# Reading a nanobody interface, mutation by mutation

The target is a NIPSNAP domain-containing protein from a Thorarchaeota archaeon, possibly a single domain of it.

Target sequence: MALIMMYKTQIKPDKLEEMDELRGAFMDIYEKHDVDVIGHWRESKTPHISYYMARYDDEDDYTKTVLKLHEDHQYRELTARLNEIRTDFEATRLTPV

Starting nanobody: QVQLQESGGGLVQAGGSLRLSCAASGNIYRILWSGWYRQAPGKERELVASIFGSGRINYADSVKGRFTISRDNAKNTVYLQMNSLKPEDTAVYYCAALITVSYSGSFGYGEPFLYWGQGTQVTVSS

Computed backbone of the complex, before any changes:
Amino acid sequence: MALIMMYKTQIKPDKLEEMDELRGAFMDIYEKHDVDVIGHWRESKTPHISYYMARYDDEDDYTKTVLKLHEDHQYRELTARLNEIRTDFEATRLTPV
Amino acid sequence: QVQLQESGGGLVQAGGSLRLSCAASGNIYRILWSGWYRQAPGKERELVASIFGSGRINYADSVKGRFTISRDNAKNTVYLQMNSLKPEDTAVYYCAALITVSYSGSFGYGEPFLYWGQGTQVTVSS
């Protein structure tokens, strides 16, 4: 069963430029690990809140991918930088209708 | 924060059995994956058994048919039943788990992280 993970991220409002840089760098890592990123969005009135979605074949594919990402030194470095500016985060599991 | 605590290690004669336990505690929302690793002196850490949130299980070839991983979701505990133990099974055994924590923030959950226990010694004598 296909799985869509939707990620909602809130950052410090004065860190939009750093977030844009981080987003670009994360996309390189996701490409390296064949993560199917569907897209990125910001909330139109609150640009420090953003979303992205990734498609996985199933829950196990998601889990394997996350395990691989955590072994990647570049991913860990980027995550540490993100954590310095991130104030909230949520992952939502979506399945097709 | 999440902590993993292993128990059940010890000294056993070849052919014997041990059961390892790994209890997870803290603000746990979801355990996506649990695994048992082992590391013998002078060797790299190796994954010997794992169980996904889906219930899918994997074993290293060296332990297939002898080791069984299982879990009790109500207790957030994973087990490794080790039968027909051999001297080459001697190692420090570590439990690891990929866990999403519960959060008091407005959005609910954090991202999943890989947590490790402190390890438990298993020694198999000839």
């Amino acid at each position: 069963m296909a799985l869509i993970m939707m990620y909602k991220t809130q950052i410090k409002p004065d860190k939009l430029e750093e977030m844009d840089e981080l987003r670009g760098a994360f996309m390189d890592i996701y490409e390296k690990h064949d993560v199917d990123v569907i897209g990125h969005w910001r909330e139109s009135k609150t640009p420090h809140i953003s979303y992205y979605m990734a498609r996985y074949d199933d829950e196990d594919d998601y889990t394997k991918t996350v395990l691989k990402l955590h072994e990647d030194h570049q991913y860990r470095e980027l995550t540490a930088r993100l954590n310095e500016i991130r104030t909230d985060f949520e992952a939502t599991r979506l399945t097709p209708v | 924060q999440v902590q993993l605590q292993e128990s059940g290690g010890g000294l056993v004669q070849a052919g014997g059995s041990l059961r390892l336990s790994c209890a997870a505690s803290g603000n746990i929302y979801r355990i996506l994956w649990s695994g048992w690793y082992r590391q013998a002196p002078g060797k790299e850490r190796e994954l010997v058994a794992s169980i996904f949130g889906s219930g899918r299980i994997n074993y290293a070839d060296s332990v297939k048919g002898r080791f069984t991983i299982s879990r009790d979701n109500a207790k957030n505990t994973v087990y490794l039943q080790m039968n027909s133990l051999k001297p080459e099974d001697t190692a420090v055994y570590y439990c690891a788990a990929l866990i999403t924590v519960s959060y008091s923030g407005s959005f609910g959950y954090g991202e999943p992280f890989l947590y490790w226990g402190q390890g438990t010694q298993v020694t198999v004598s000839s």

The site spans a helical face of the target, including E59, D60, T63 and L67, and neighbouring strands, including D88 to R93. The nanobody's CDR1 and CDR2 loops lie mainly against the helical face, while CDR3 reaches both surfaces. Numbering is sequential along each chain and follows no antibody scheme.

All structures here are predicted, and every verdict on binding is computed from them rather than measured. Each design is compared with the parent, the best design so far.

## 1. G105S

Q: G105 in CDR3 only grazes target D88. What does G105S do?

A: Predicted binding stays about the same, so the parent remains. Serine brushes target D88 and F89, apparently too lightly to matter.

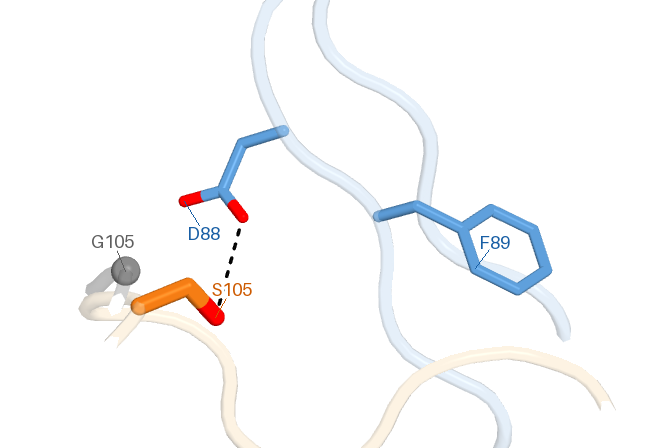
G105S near target D88 and F89, with the old side chain gray, the new one orange and target residues blue. In every panel, a dashed line is a polar contact in that particular model; the description keeps to bonds found in a majority of the models.

## 2. L32F + W33L

Q: In CDR1, L32 skims target Y62, T63 and R93, while W33 rests on target T63 and L67. How does L32F + W33L fare?

A: The pair leaves predicted binding essentially unchanged and is not kept. F32 packs against target E59, Y62 and T63, and L33 retains tryptophan's partners. A gain from the larger residue may offset a loss from the smaller.

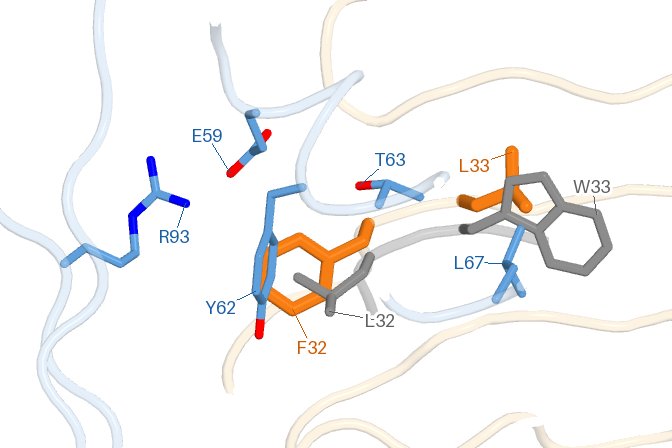
L32F + W33L with target E59, Y62, T63, L67 and R93.

## 3. R30S

Q: R30 in CDR1 leans on target R93, another positive charge. What follows from R30S?

A: Binding is predicted to hold steady, and the parent stays. Serine makes no lasting target contact, so the lost packing and the relieved repulsion may cancel.

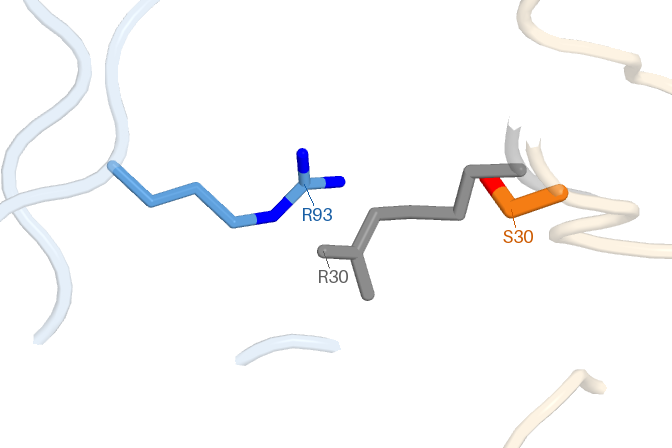
R30S beside target R93.

## 4. R30Y + L32Y

Q: With R30 against target R93 and L32 just reaching target Y62, T63 and R93, what comes of R30Y + L32Y?

A: This design is predicted to boost binding and becomes the parent. Y30 packs on target E59 and hydrogen-bonds to it, while Y32 lies against target E59, Y62, T63 and R93. Tyrosine's broad ring and polar tip plausibly suit this partly charged patch, though neither mutation is tested alone.

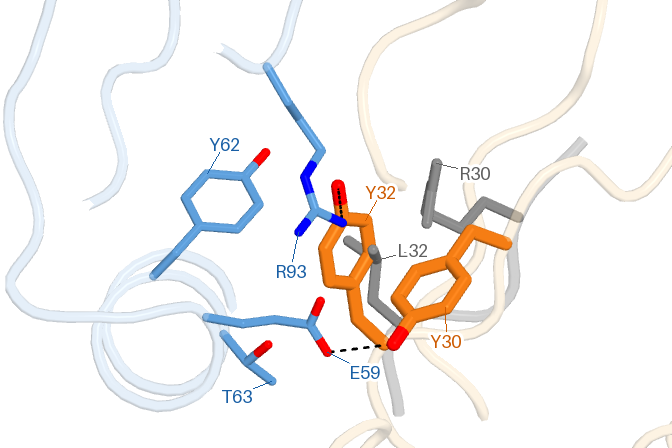
R30Y + L32Y with target E59, Y62, T63 and R93.

## 5. Y30E + L98N + S106N

Q: Y30 hydrogen-bonds to target E59. In CDR3, L98 covers target T63, V66 and L67, and S106 hydrogen-bonds to target D88. What about Y30E + L98N + S106N?

A: Together they are predicted to diminish binding sharply and are discarded. No reliable pose emerges. Glutamate could repel target E59, and asparagine at 98 probably suits a greasy patch poorly.

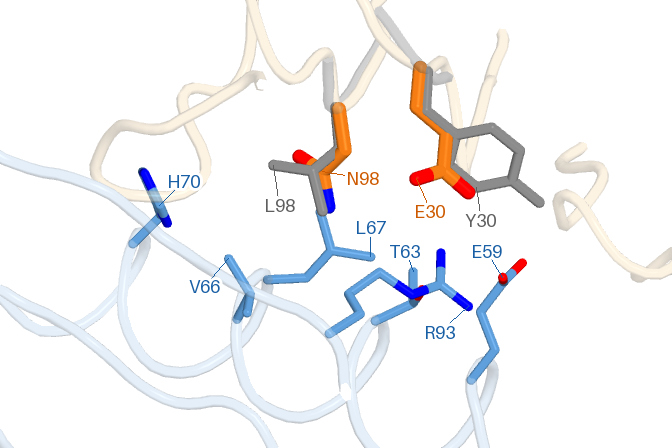
Y30E and L98N laid onto the parent's pose, near target E59, T63, V66 and L67.

## 6. W33Y + Y109G

Q: W33 sits on target T63 and L67. In CDR3, Y109 packs on target A91 and hydrogen-bonds to the backbone of target A91 and R93. Does W33Y + Y109G change things?

A: Little changes in predicted binding, so the parent stands. Y33 covers the same residues, and G109 keeps the backbone-to-backbone bond with target A91. The side chain at 109 seems dispensable.

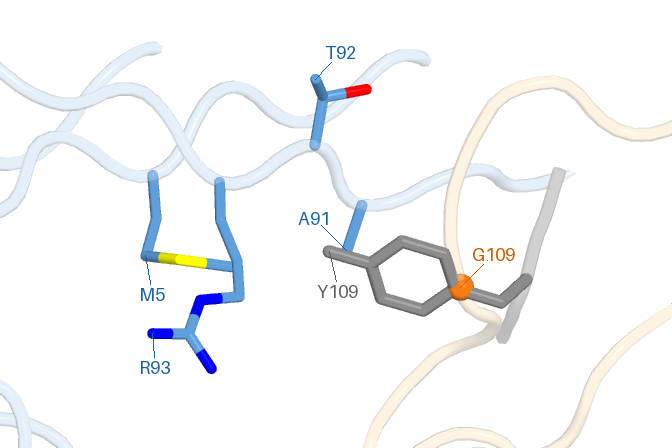
Y109G with target M5, A91, T92 and R93.

## 7. S106R + Y109G + E111Y

Q: In CDR3, S106 bonds to target D88, Y109 holds target A91 and R93, and E111 touches target F89 and forms a salt bridge with target R86. How does S106R + Y109G + E111Y do?

A: The trio is predicted to boost binding and is carried forward. R106 bonds to the backbone of target F89 and packs on target E90, while G109 only brushes target A91. Y111 nestles among target Y7, H70 and F89 and hydrogen-bonds to target Y75. This aromatic cluster may reward a ring more than a charge, but the credit cannot be divided.

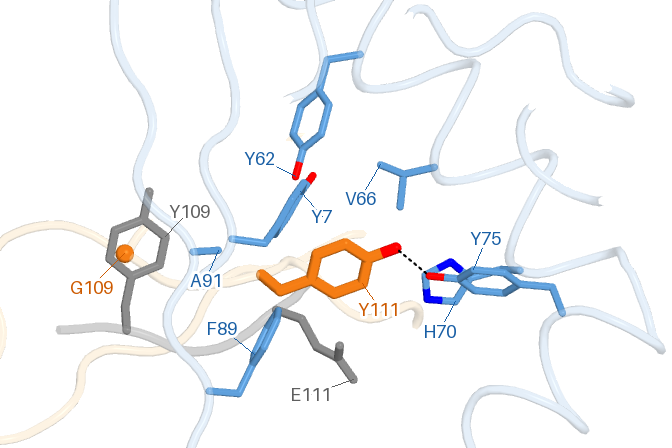
E111Y and Y109G with target Y7, H70, Y75, F89 and A91.

## 8. F52I + R106Y + Y111P

Q: F52 in CDR2 lies on target D60, T63 and K64, R106 meets target F89 and E90, and Y111 occupies the aromatic cluster. What happens with F52I + R106Y + Y111P?

A: The mutations are predicted to diminish binding greatly, and the parent is retained. The complex has no dependable pose. Two rings leave the interface and proline may bend CDR3, any of which could contribute.

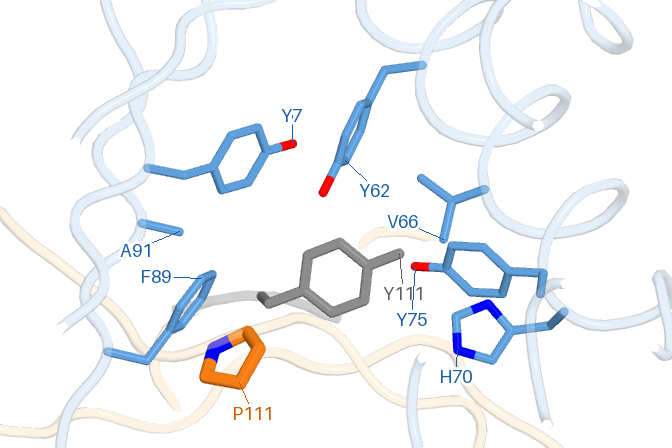
Y111P with target Y7, H70, Y75 and F89.

## 9. G53E + R56D + Y111L

Q: In CDR2, G53 grazes target E59, and R56 forms a salt bridge with target D60 close to target K64. Y111 contacts target Y7, H70, Y75 and F89. What is the effect of G53E + R56D + Y111L?

A: This combination is set aside, as it is predicted to diminish binding severely. E53 finds no stable partner, D56 sits near the like-charged target D60, and L111 keeps only target Y7 and F89. Repulsion and a less well filled cluster are both plausible causes.

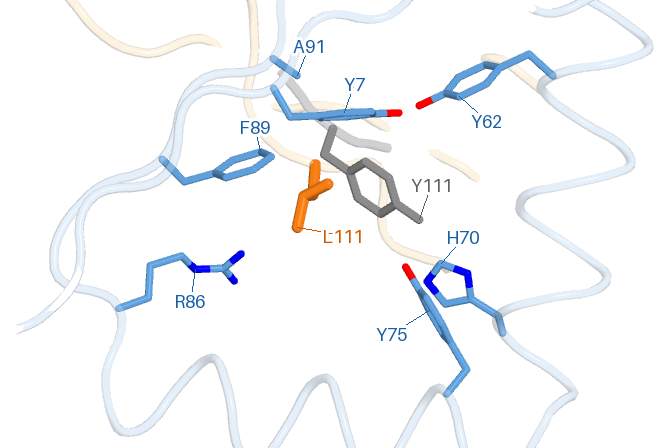
Y111L with target Y7, H70, Y75 and F89.

## 10. L114Q

Q: L114 in CDR3 rests against target H70. Where does L114Q lead?

A: Predicted binding is about level, and leucine stays. Glutamine only skims target L67 and H70, while binder Y111 gains a hydrogen bond to that histidine. Leucine's packing here appears replaceable.

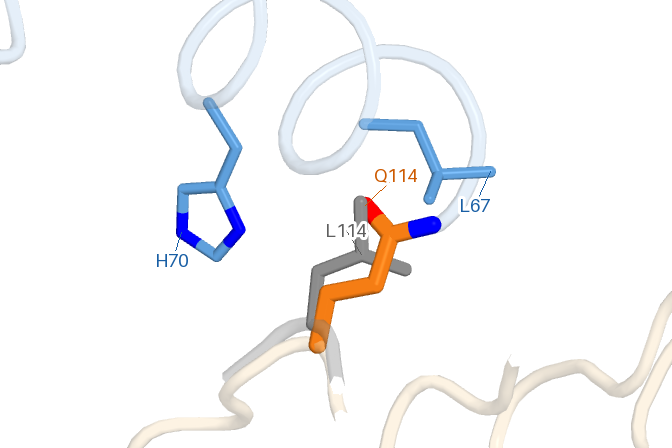
L114Q near target L67 and H70.

## 11. L98V + F113Y

Q: In CDR3, L98 spans target T63, V66 and L67, while F113 hardly reaches target H70. What does L98V + F113Y bring?

A: The pair is predicted to diminish binding by a wide margin and is dropped. V98 retains only target L67, and Y113 remains marginal. The shorter side chain at 98 is the likelier cause, though it is not isolated.

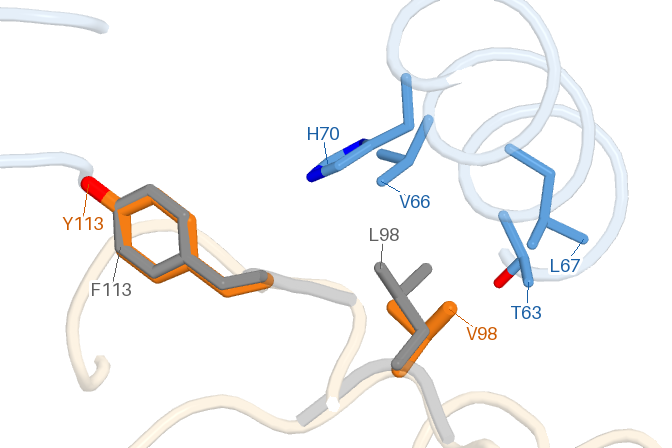
L98V + F113Y with target T63, V66, L67 and H70.

## 12. S54H

Q: S54 in CDR2 hydrogen-bonds to target D60. How does S54H compare?

A: No real shift in binding is predicted, so serine remains. Histidine instead packs on and bonds to target E59, apparently an even trade between neighbouring acids.

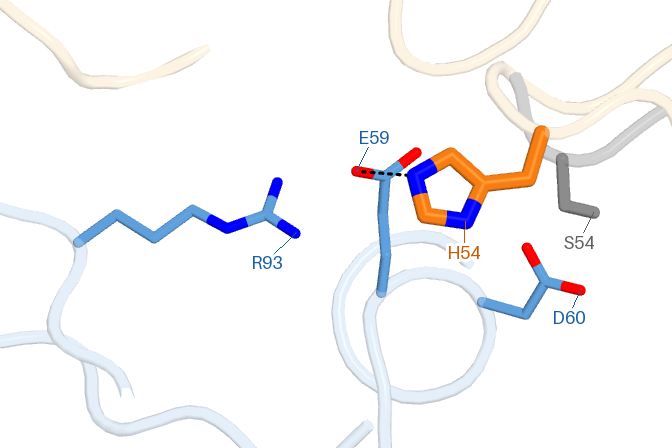
S54H with target E59, D60 and R93.

## 13. W33D + R106K

Q: W33 covers target T63 and L67, and R106 engages target F89 and E90. What results from W33D + R106K?

A: This design is predicted to diminish binding steeply and goes no further. No trustworthy pose is found. Since leucine and tyrosine are tolerated at 33, a small charged residue against target L67 is the natural suspect, although lysine may contribute.

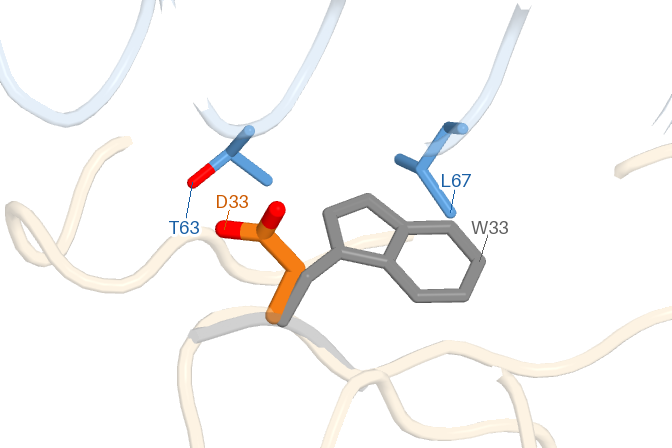
W33D laid onto the parent's pose, beside target T63 and L67.

## 14. R56S

Q: R56 in CDR2 pairs with target D60 but lies near the positive target K64. What does R56S do?

A: Serine is predicted to boost binding, giving a new parent. It hydrogen-bonds to target D60, probably keeping a useful link without the repulsion. CDR3 contacts change too: binder Y103 now packs on target A91 and T92, while binder Y111 lets go of target H70 and Y75.

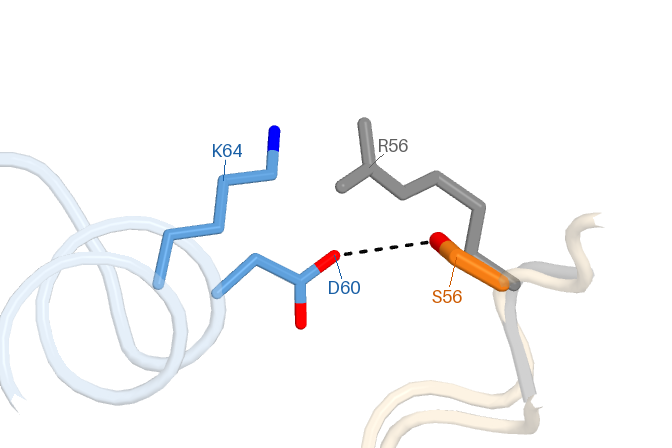
R56S with target D60 and K64.

## 15. F107V + L114R

Q: In CDR3, F107 stretches across target R86, T87, D88 and F89, and L114 touches target H70. How does F107V + L114R turn out?

A: These mutations are predicted to diminish binding and are not adopted. R114 gains a salt bridge with target E71, but V107 has no lasting contact, and binder Y103 and G108 lose their hold on the strand. Losing the ring probably outweighs the new charge pair.

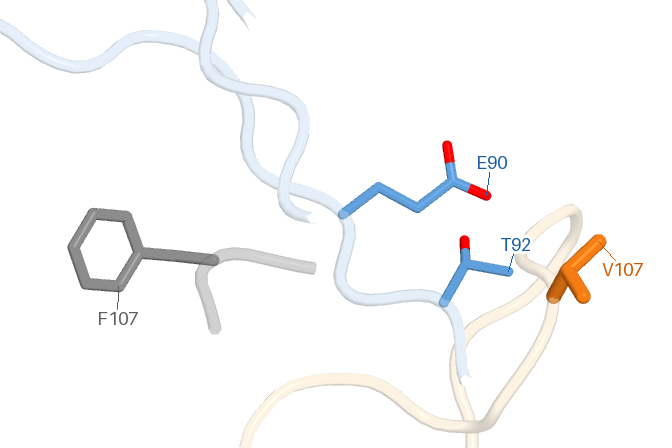
F107V near target E90 and T92, with the parent laid onto the new pose.

## 16. Y111F

Q: Y111 in CDR3 now packs on target Y7, F89 and A91. What follows when Y111F removes its hydroxyl?

A: This mutation alone is predicted to diminish binding, so tyrosine stays. F111 packs on target Y7, H70 and F89, while binder Y103 loses its strand contacts. The hydroxyl may help position the loop, but it shows no hydrogen bond in this parent, so the contacts leave the reason uncertain.

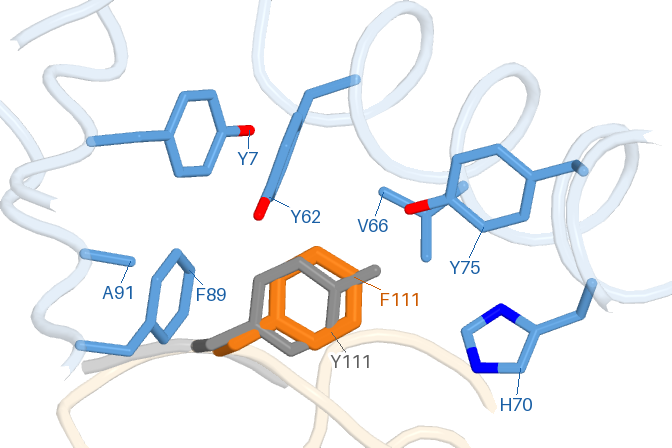
Y111F with target Y7, H70, Y75, F89 and A91.

## 17. G110I + Y111W

Q: G110 in CDR3 lightly touches target M5 and A91, and Y111 meets target Y7, F89 and A91. What about G110I + Y111W?

A: The pair is predicted to diminish binding heavily, leaving the parent in place. I110 only brushes target F89 and A91, while W111 packs on target Y7, V66, L69 and F89. Binder Y103 and G108 lose their strand contacts, suggesting that added bulk or lost glycine flexibility displaces the loop.

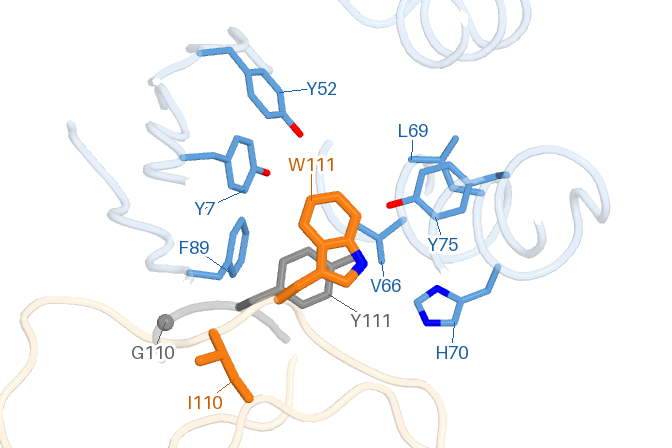
G110I + Y111W with target Y7, V66, L69 and F89.

## What this target wants

The best is design 14, carrying R30Y + L32Y + R56S + S106R + Y109G + E111Y. It has a confidently modelled interface and is predicted to bind far better than the start.

Final nanobody: QVQLQESGGGLVQAGGSLRLSCAASGNIYYIYWSGWYRQAPGKERELVASIFGSGSINYADSVKGRFTISRDNAKNTVYLQMNSLKPEDTAVYYCAALITVSYSGRFGGGYPFLYWGQGTQVTVSS

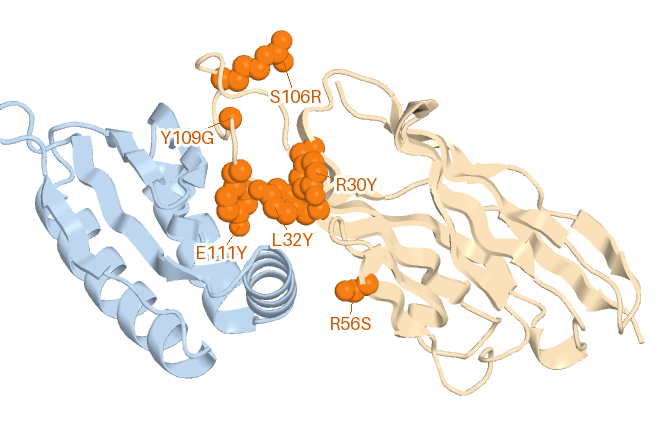
The whole final complex, with the target pale blue, the binder pale orange and side chains that differ from the start as orange spheres.

On the helical face, the predictions favor binder tyrosines at 30 and 32 around target E59, and neutral hydrogen-bonding residues at 54 and 56 beside the target's acids. They also favor sizeable hydrophobic side chains: W33 and L98 over target T63, V66 and L67, with F52 alongside.

On the strands, they favor binder F107 across target R86 to F89, backbone bonds from G108 and G109 to target F89 and A91, and tyrosine specifically at 111, against target Y7 and F89.

The predictions argue against acidic residues near target E59, D60 or L67, smaller side chains at binder 98 or 107, and extra bulk at 110 and 111. These cautions come from combined mutations, so they are less certain than the single-mutation preferences for S56 over arginine and Y111 over phenylalanine.